Shaping a minibinder against a Nitrospinota protein

The target is a sulfatase-modifying factor enzyme-like domain-containing protein from Nitrospinota, possibly just one domain of it. The site is built mostly from loops, where aromatic side chains sit among acidic and basic ones.

Target sequence: MKIDSGIVWKNLSRYLVSFGLILILNGCLPWITGTEDEMVLVPEGSFVMGYNIENDAEWGDTDEEPVHEVFLKPYYIDRYEVNASDFSDFLNKYPDKASRYFQTGSGVTIEKVDNVFHPRPGLEDYPANRVSWYGADEYCRSINKRLPTEAEWEKAARGTDSRVFPWGDDFPTNERVTFRRKFVKLGFKAMEPVHSMPEGRSPYGAHHMAGNVWEWVADWYEDGYYEETPFANPEGPDSGISKVLRGGNWYYKAYYMRTTYRFNERPEVFKIWQGFRCAAGHRAS

Starting binder, a 93-residue miniprotein: MSEEVKKAIEKLKKIRDKDFKDELKEILKYEKIFKRPQPEVTFKQAKKDYEEYFKEFIKESYPEKYEEILEEAKKEFEAFLKELTPSYKGLEK

Predicted structure:
Amino acid sequence: MKIDSGIVWKNLSRYLVSFGLILILNGCLPWITGTEDEMVLVPEGSFVMGYNIENDAEWGDTDEEPVHEVFLKPYYIDRYEVNASDFSDFLNKYPDKASRYFQTGSGVTIEKVDNVFHPRPGLEDYPANRVSWYGADEYCRSINKRLPTEAEWEKAARGTDSRVFPWGDDFPTNERVTFRRKFVKLGFKAMEPVHSMPEGRSPYGAHHMAGNVWEWVADWYEDGYYEETPFANPEGPDSGISKVLRGGNWYYKAYYMRTTYRFNERPEVFKIWQGFRCAAGHRAS
Amino acid sequence: MSEEVKKAIEKLKKIRDKDFKDELKEILKYEKIFKRPQPEVTFKQAKKDYEEYFKEFIKESYPEKYEEILEEAKKEFEAFLKELTPSYKGLEK
Repeated sequence: MKIDSGIVWKNLSRYLVSFGLILILNGCLPWITGTEDEMVLVPEGSFVMGYNIENDAEWGDTDEEPVHEVFLKPYYIDRYEVNASDFSDFLNKYPDKASRYFQTGSGVTIEKVDNVFHPRPGLEDYPANRVSWYGADEYCRSINKRLPTEAEWEKAARGTDSRVFPWGDDFPTNERVTFRRKFVKLGFKAMEPVHSMPEGRSPYGAHHMAGNVWEWVADWYEDGYYEETPFANPEGPDSGISKVLRGGNWYYKAYYMRTTYRFNERPEVFKIWQGFRCAAGHRAS
Repeated sequence: MSEEVKKAIEKLKKIRDKDFKDELKEILKYEKIFKRPQPEVTFKQAKKDYEEYFKEFIKESYPEKYEEILEEAKKEFEAFLKELTPSYKGLEK
């Protein structure tokens, strides 16, 4: 759930208090329930996680096995990937740490001019990219959210019917997903605004849960982890070398747009195709 | 036809083979694996996506000869589509 003095989003009328004050409490402010425009509710319940490659070894990887049932408490996940405008504001609040969170460069939606970060003109609603896991994690924490777990990310993308892609089982098209743009020279020219492409929405209404940018999740990556996943609210291994990335990006083929595809990268590494979205539970208020 | 136009068409033919043709193979492979025939619109969107790409490529790489290269690219792509196997003929429906 929500609350901060810097508030959720730019809506001052929903502004309020510090950490965990009870009373007020009570009435938890509207932004705590997750505004329907900015976050989606993923209801409590189980879903099937992973992919059974017995169907065809060419359309699944062993780190997606075994398929297993996961139970999740209800949670909110961002409807949209974090955009360049919001991430720029965050970088400017923490200039001494910005080099750990983000790296400027060719193809990146955020630039630094006169020591101030801001979106490149016209890219305000494009994904923040070239973000490290640390930048993503700290951003979400700074607004009283968190990174989703891998299981939370997958349920938000897949729902409970084991669909291949967030929109269902129809093969990807560029009206649904930003993919197969490997011949575009600059990364931001290959991306789309985070609010775009409603035809590619997940069953809960989240956009771009396939394509656009890879999305960091909270979990450490381990290729054999699904053999030992707890049934309820799994959070991944206790330690590791790399963090999980999900969803694919603009560069890759349809294979990587599958709801079950797992990728990973070391948390400190900056790549132009790495972005994220946040999550919140009603207990995170 | 100038050498610049010929170069542009050769680059587009390489992209077509590595991207568009590969995508058609992926759609057909997906149909087989998941036993799910894809609607005709899926193939038409793949064609449309590639056509938007080569327009953008020509505009950015060869702006001074955009119209000439675009016209040749359309002719080349049309000829390519006519030579595809019957499994790809739905692209014209």

Every structure and binding outcome here is a computer prediction, not a measurement. Each step alters the best binder so far, called the working design.

Step 1 is Gln38Leu, in a binder loop. The glutamine rests against the target's Asp170 and Phe171 and hydrogen-bonds to the Phe171 backbone. Swap in leucine and the binder ends up far weaker in the prediction, with no reliable placement on the target. Leucine cannot make that hydrogen bond, which may matter in this version of the interface. The change is dropped.

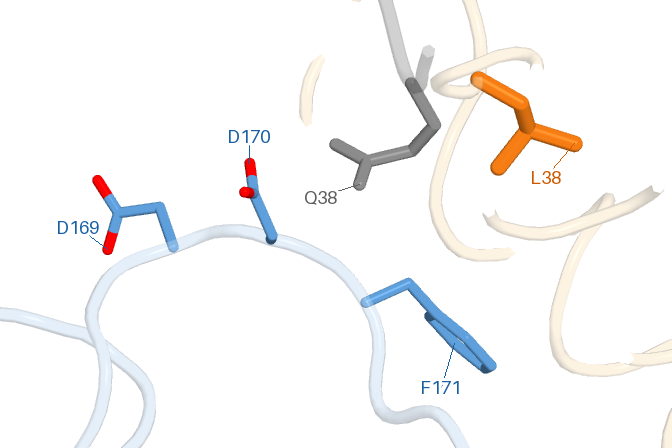
Gln38Leu beside target Asp169, Asp170 and Phe171, with the old side chain in gray, the new one in orange and target residues in blue. Here and below, any dashes link polar atoms that lie close in one sampled model; a bond that most other predictions lack is treated as absent in the text.

Step 2 combines Glu23Gln, Tyr30Val and Ile33Tyr in the binder's first helix with Tyr53Trp in its second. On the target, Glu23 forms a salt bridge with Arg180, Ile33 touches Asp56 and Trp59, and Tyr53 meets Phe183. Tyr30 lies against Trp59, Phe165, Asp169 and Phe171. This variant is predicted to bind far less avidly and is discarded. Losing a charge pair and a well-surrounded ring could both hurt, but their effects cannot be separated.

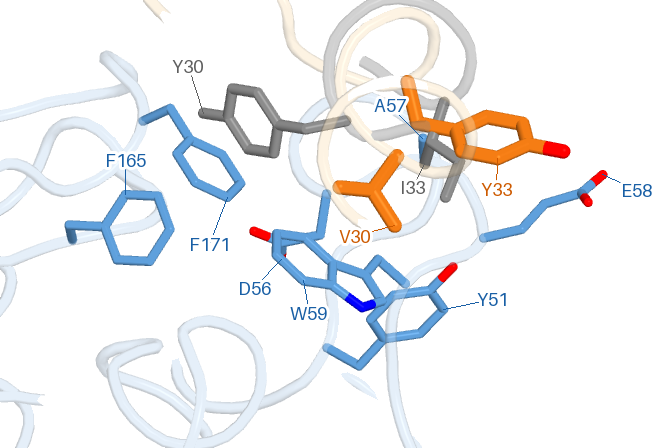
Tyr30Val and Ile33Tyr near target Asp56, Trp59, Phe165 and Phe171.

Step 3 is Ile27Glu, at a first-helix position that leans on the target's Phe171. For this change, computed binding is much lower, and the isoleucine stays. A carboxylate is probably a poor replacement for hydrocarbon against an aromatic ring.

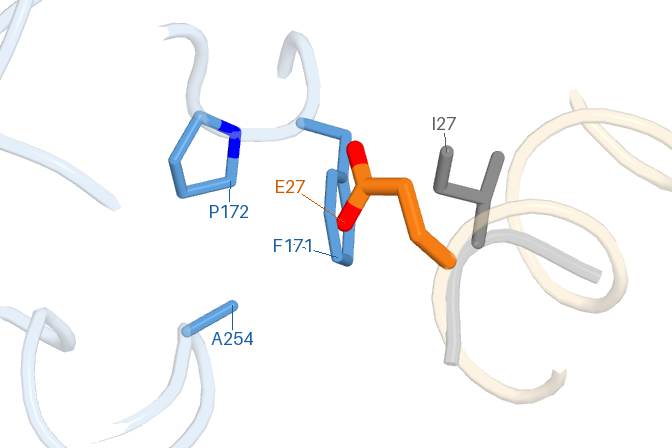
Ile27Glu, overlaid on the working design's pose, near target Phe171, Pro172 and Ala254.

Step 4 tries Ile27Val at the same contact with Phe171. Put in valine and the modelled binder ends up far weaker, so it is not kept. Valine is just a carbon smaller, which suggests that this position needs reach as well as hydrophobicity.

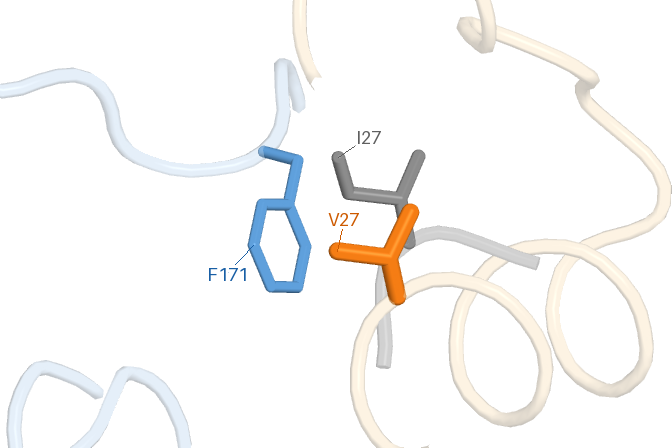
Ile27Val next to target Phe171.

Step 5 is Asp19Phe, in the first helix. The aspartate has a salt bridge and a backbone hydrogen bond with the target's Arg180, and touches Phe183. The variant is expected to bind far less avidly and is set aside. A ring might seem to suit Phe183, but it likely cannot make up for a lost acid beside a basic patch.

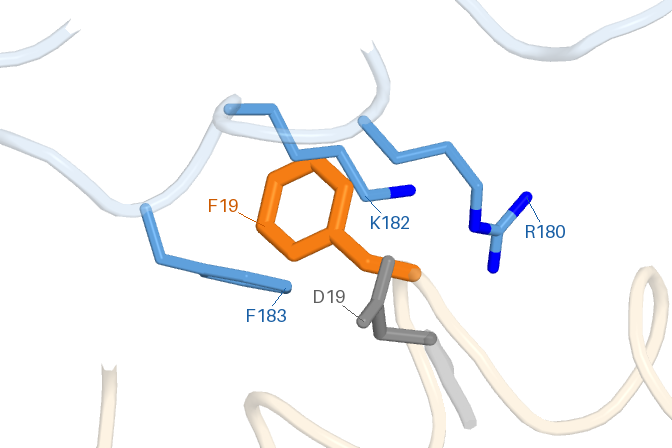
Asp19Phe, overlaid on the working design's pose, near target Arg180, Lys182 and Phe183.

Step 6 makes Glu23Ala, Glu26Asp and Tyr30His. Glu23 pairs with the target's Arg180, Glu26 lies against Phe171 and Lys253, and Tyr30 sits among Trp59, Phe165 and Phe171 while hydrogen-bonding to the Asp169 backbone. For this trio, predicted binding is much lower, and the starting design stands. Each replacement is smaller, so the helix may no longer fill the site.

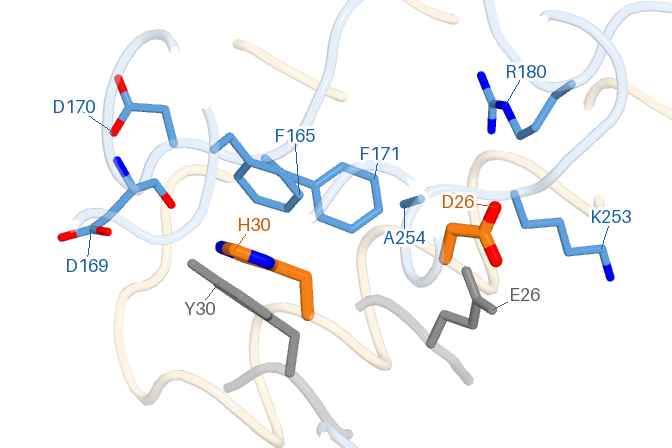
Tyr30His and Glu26Asp near target Phe165, Asp169, Phe171 and Lys253.

Step 7 brings Lys29Val, Phe34Ser, Gln38Leu and Tyr53Met. Lys29 pairs with the target's Glu58, Phe34 touches Trp59 and Val164, Gln38 holds the Phe171 backbone, and Tyr53 meets Phe183. Swap these in and the binder ends up stronger in the prediction, becoming the working design.

Val29 still touches Glu58, Met53 now lies against Arg181, and neither Ser34 nor Leu38 keeps a steady contact. The binder's Glu26 gains Trp59 and Ala254, while Glu23 loses its Arg180 salt bridge. The binder may have settled a little differently, though no single change can take the credit. Gln38Leu, costly alone, is tolerated in this company.

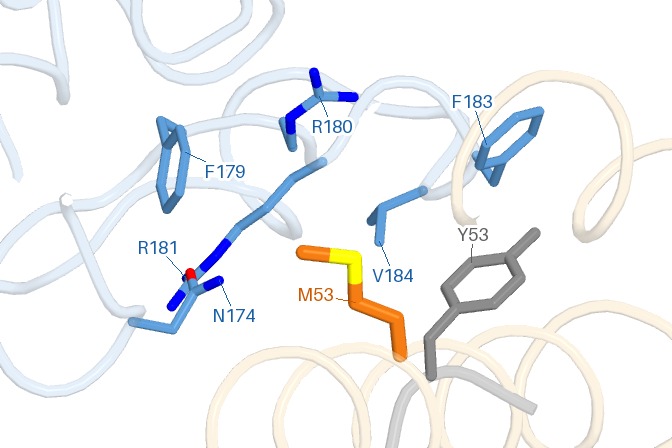
Tyr53Met near target Arg180, Arg181, Phe183 and Val184.

Step 8 is Asp19Ile, Ile27Thr and Tyr30His. Asp19 now pairs with the target's Lys182 and still contacts Arg180 and Phe183, while Ile27 and Tyr30 both touch Phe171. The variant is predicted to bind far less avidly and is dropped. It removes an acid and trims the cover over Phe171, and either could be responsible.

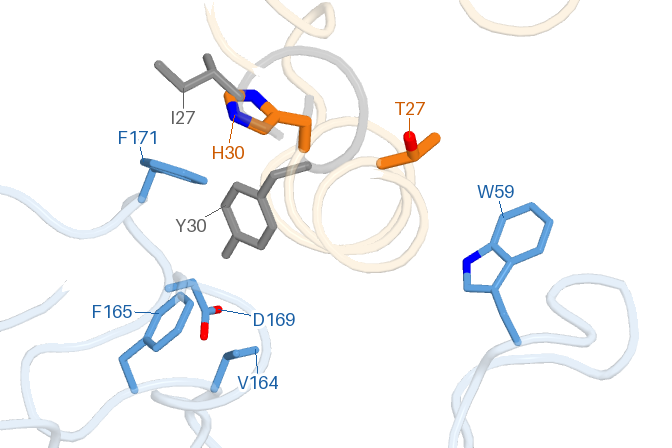
Tyr30His and Ile27Thr near target Trp59, Phe165, Asp169 and Phe171.

Step 9 combines Asp19Ile, Val29Lys, Lys48Glu and Glu92Ser. Asp19 pairs with the target's Lys182, Val29 touches Glu58, and Lys48, in the second helix, pairs with Glu175. Glu92, near the binder's end, has no lasting contact. For this set, computed binding is much lower, and none of it is kept. Broken salt bridges are a plausible cause, especially as Glu48 would face another acid.

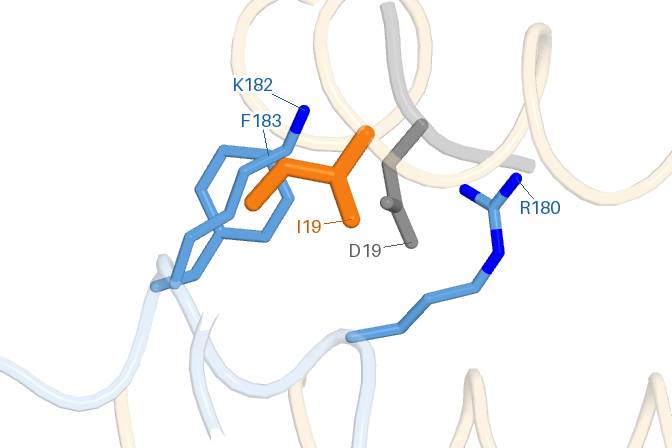
Asp19Ile, overlaid on the working design's pose, near target Arg180, Lys182 and Phe183.

Step 10 is Leu38Ile, at a loop residue with no steady hold on the target. Swap in isoleucine and the modelled binder ends up stronger, so it is carried forward. Ile38 makes no steady contact either, leaving the gain unexplained by the interface.

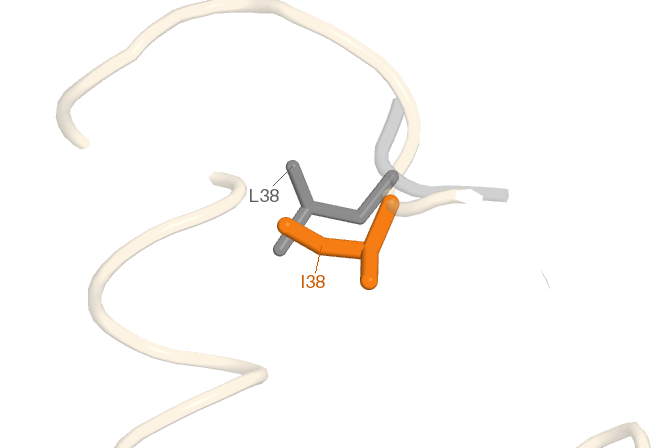
Leu38Ile, with no target residue close enough to be drawn.

Step 11 makes Ile27Met, Val29Lys and, in the second helix, Phe57Tyr. Ile27 leans on the target's Phe171, Val29 grazes Trp59, and Phe57 only brushes Phe183. This variant is expected to bind far more avidly and becomes the working design.

Met27 keeps the Phe171 contact, Tyr57 settles against Phe183 and Lys185, and the restored Lys29 just skims the surface. The binder's Asp19 gains a salt bridge with Lys253 and Glu23 reaches Phe171, although Asp19, Asp22 and Glu26 lose salt bridges with Arg180. Methionine's reach and tyrosine's fuller packing may both help, but neither is tested alone.

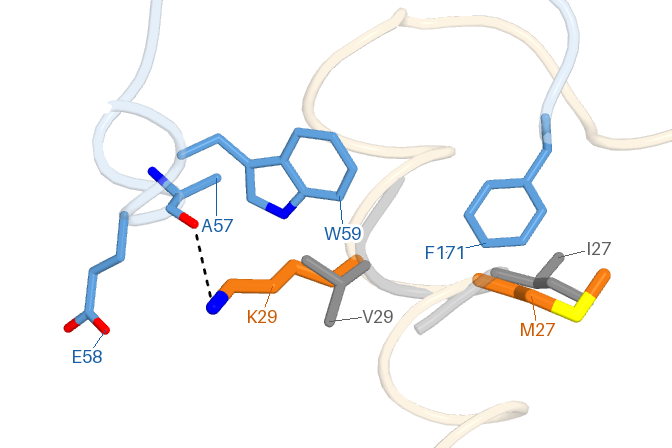
Val29Lys and Ile27Met near target Ala57, Glu58, Trp59 and Phe171.

Step 12 is Glu26Pro, Arg36Gln, Ala46Leu and Asp49Glu. Glu26 touches the target's Trp59 and Phe171, and the loop residue Arg36 pairs with Asp170. In the second helix, Ala46 grazes Arg180, while Asp49 pairs with it and hydrogen-bonds to the Asn174 backbone. For these changes, predicted binding is much lower, and they are discarded. Proline tends to disrupt helices, making it one suspect alongside the lost Arg36 charge.

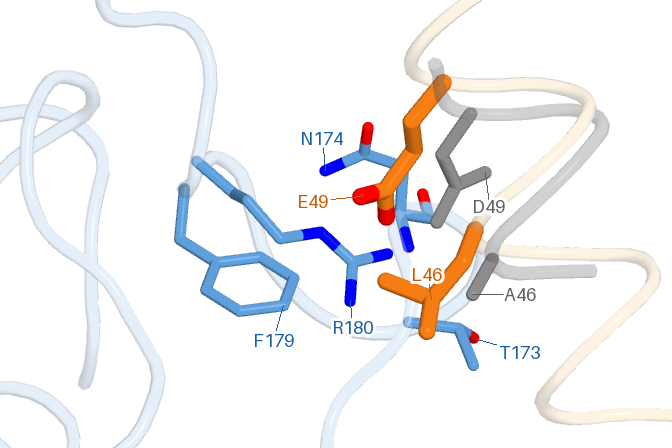
Asp49Glu and Ala46Leu, overlaid on the working design's pose, near target Thr173, Asn174 and Arg180.

Step 13 is Ser61Thr, where a second-helix serine hydrogen-bonds to the target's Lys185. Swap in threonine and the binder is predicted to bind much like the working design, which keeps its serine. Thr61 makes the same hydrogen bond, so the shared hydroxyl appears to be enough.

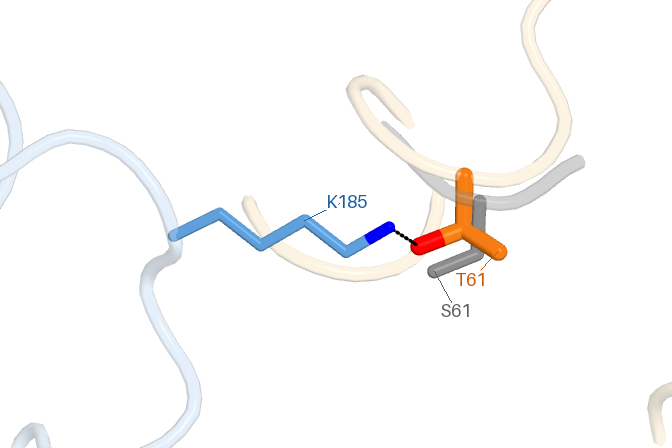
Ser61Thr beside target Lys185.

Step 14 tries Ile38Lys, Glu60Leu and Ser61Asp. Ile38 by now rests on the target's Phe171, Glu60 hydrogen-bonds to the backbone of Lys185, and Ser61 also bonds to that lysine. The variant is expected to bind far less avidly and is dropped. Leucine cannot replace the glutamate's hydrogen bond, and lysine may suit Phe171 poorly, though the blame cannot be assigned.

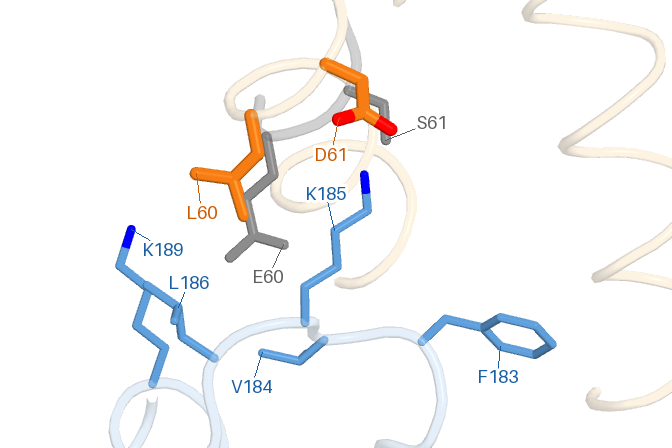
Glu60Leu and Ser61Asp, overlaid on the working design's pose, near target Val184, Lys185 and Lys189.

Step 15 is Ile15Gln, Glu23Asp, Glu26Asn and Lys32Tyr, all in the first helix. Ile15 touches the target's Phe183, Glu23 lies on Phe171 and pairs with Arg180 and Lys253, and Glu26 meets Trp59 and Phe171. Lys32 has no steady partner. For this group, computed binding is lower, and it is not kept.

Gln15 still touches Phe183, and Tyr32 finds no partner. Asp23 keeps the Arg180 salt bridge but loses the Lys253 one and the Phe171 contact, while Asn26 barely reaches the aromatic rings. The glutamates' length seems to be useful.

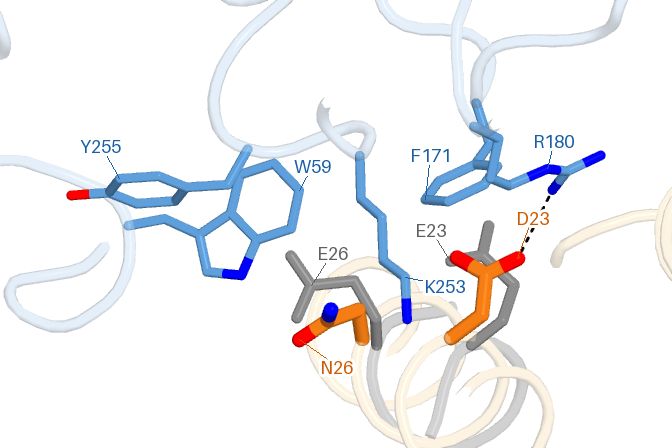
Glu23Asp and Glu26Asn near target Trp59, Phe171, Arg180 and Lys253.

Step 16 is Tyr30Phe. The tyrosine lies against the target's Trp59, Phe165, Asp169 and Phe171, and hydrogen-bonds to the Asp169 backbone. Swap in phenylalanine and modelled binding stays about level, so the tyrosine remains. Phe30 loses the hydrogen bond but keeps the packing and adds Val164, suggesting that the ring matters more than its hydroxyl.

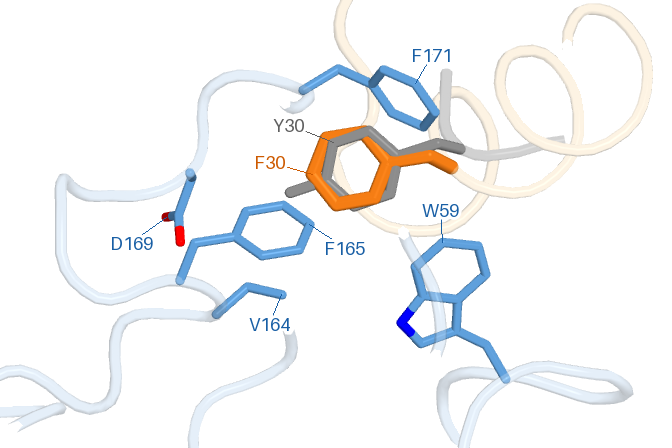
Tyr30Phe among target Trp59, Val164, Phe165, Asp169 and Phe171.

The best design overall comes from step 11. It carries Ile27Met, Phe34Ser, Gln38Ile, Tyr53Met and Phe57Tyr, and is predicted to bind far better than the start, with a confidently modelled interface.

Final sequence: MSEEVKKAIEKLKKIRDKDFKDELKEMLKYEKISKRPIPEVTFKQAKKDYEEMFKEYIKESYPEKYEEILEEAKKEFEAFLKELTPSYKGLEK

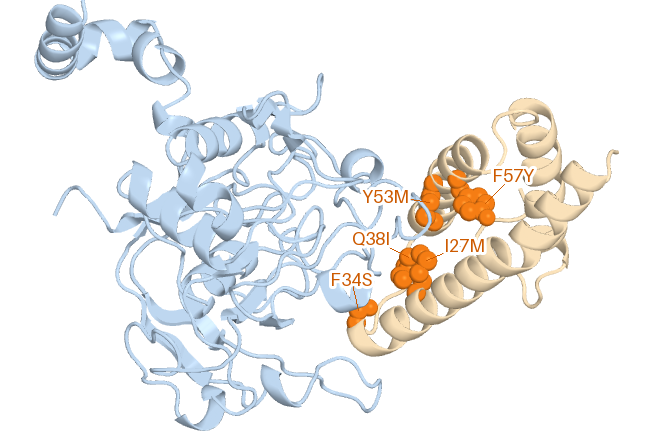
The whole final complex, with the target in pale blue, the binder in pale orange and side chains that differ from the start as orange spheres.

The predictions favor a binder that covers the target's aromatic patches. Around Trp59, Phe165 and Phe171, that means tyrosine or phenylalanine at binder position 30, methionine or isoleucine at 27, and isoleucine at 38. At Phe183, the best design uses Ile15, Met53, Phe54 and Tyr57.

Around those patches, the predictions favor matched polar groups. The binder's Asp19, Glu23 and Asp49 face the target's Arg180 and Lys253, Arg36 meets Asp170, and Glu60 and a small hydroxyl side chain at 61 hold Lys185. Long glutamates at 23 and 26 also appear to supply packing.

The clearest things to avoid are valine or glutamate at 27 and phenylalanine at 19. Smaller residues at 23, 26 and 30, or proline in the first helix, also look unfavorable, though that evidence comes only from combined changes.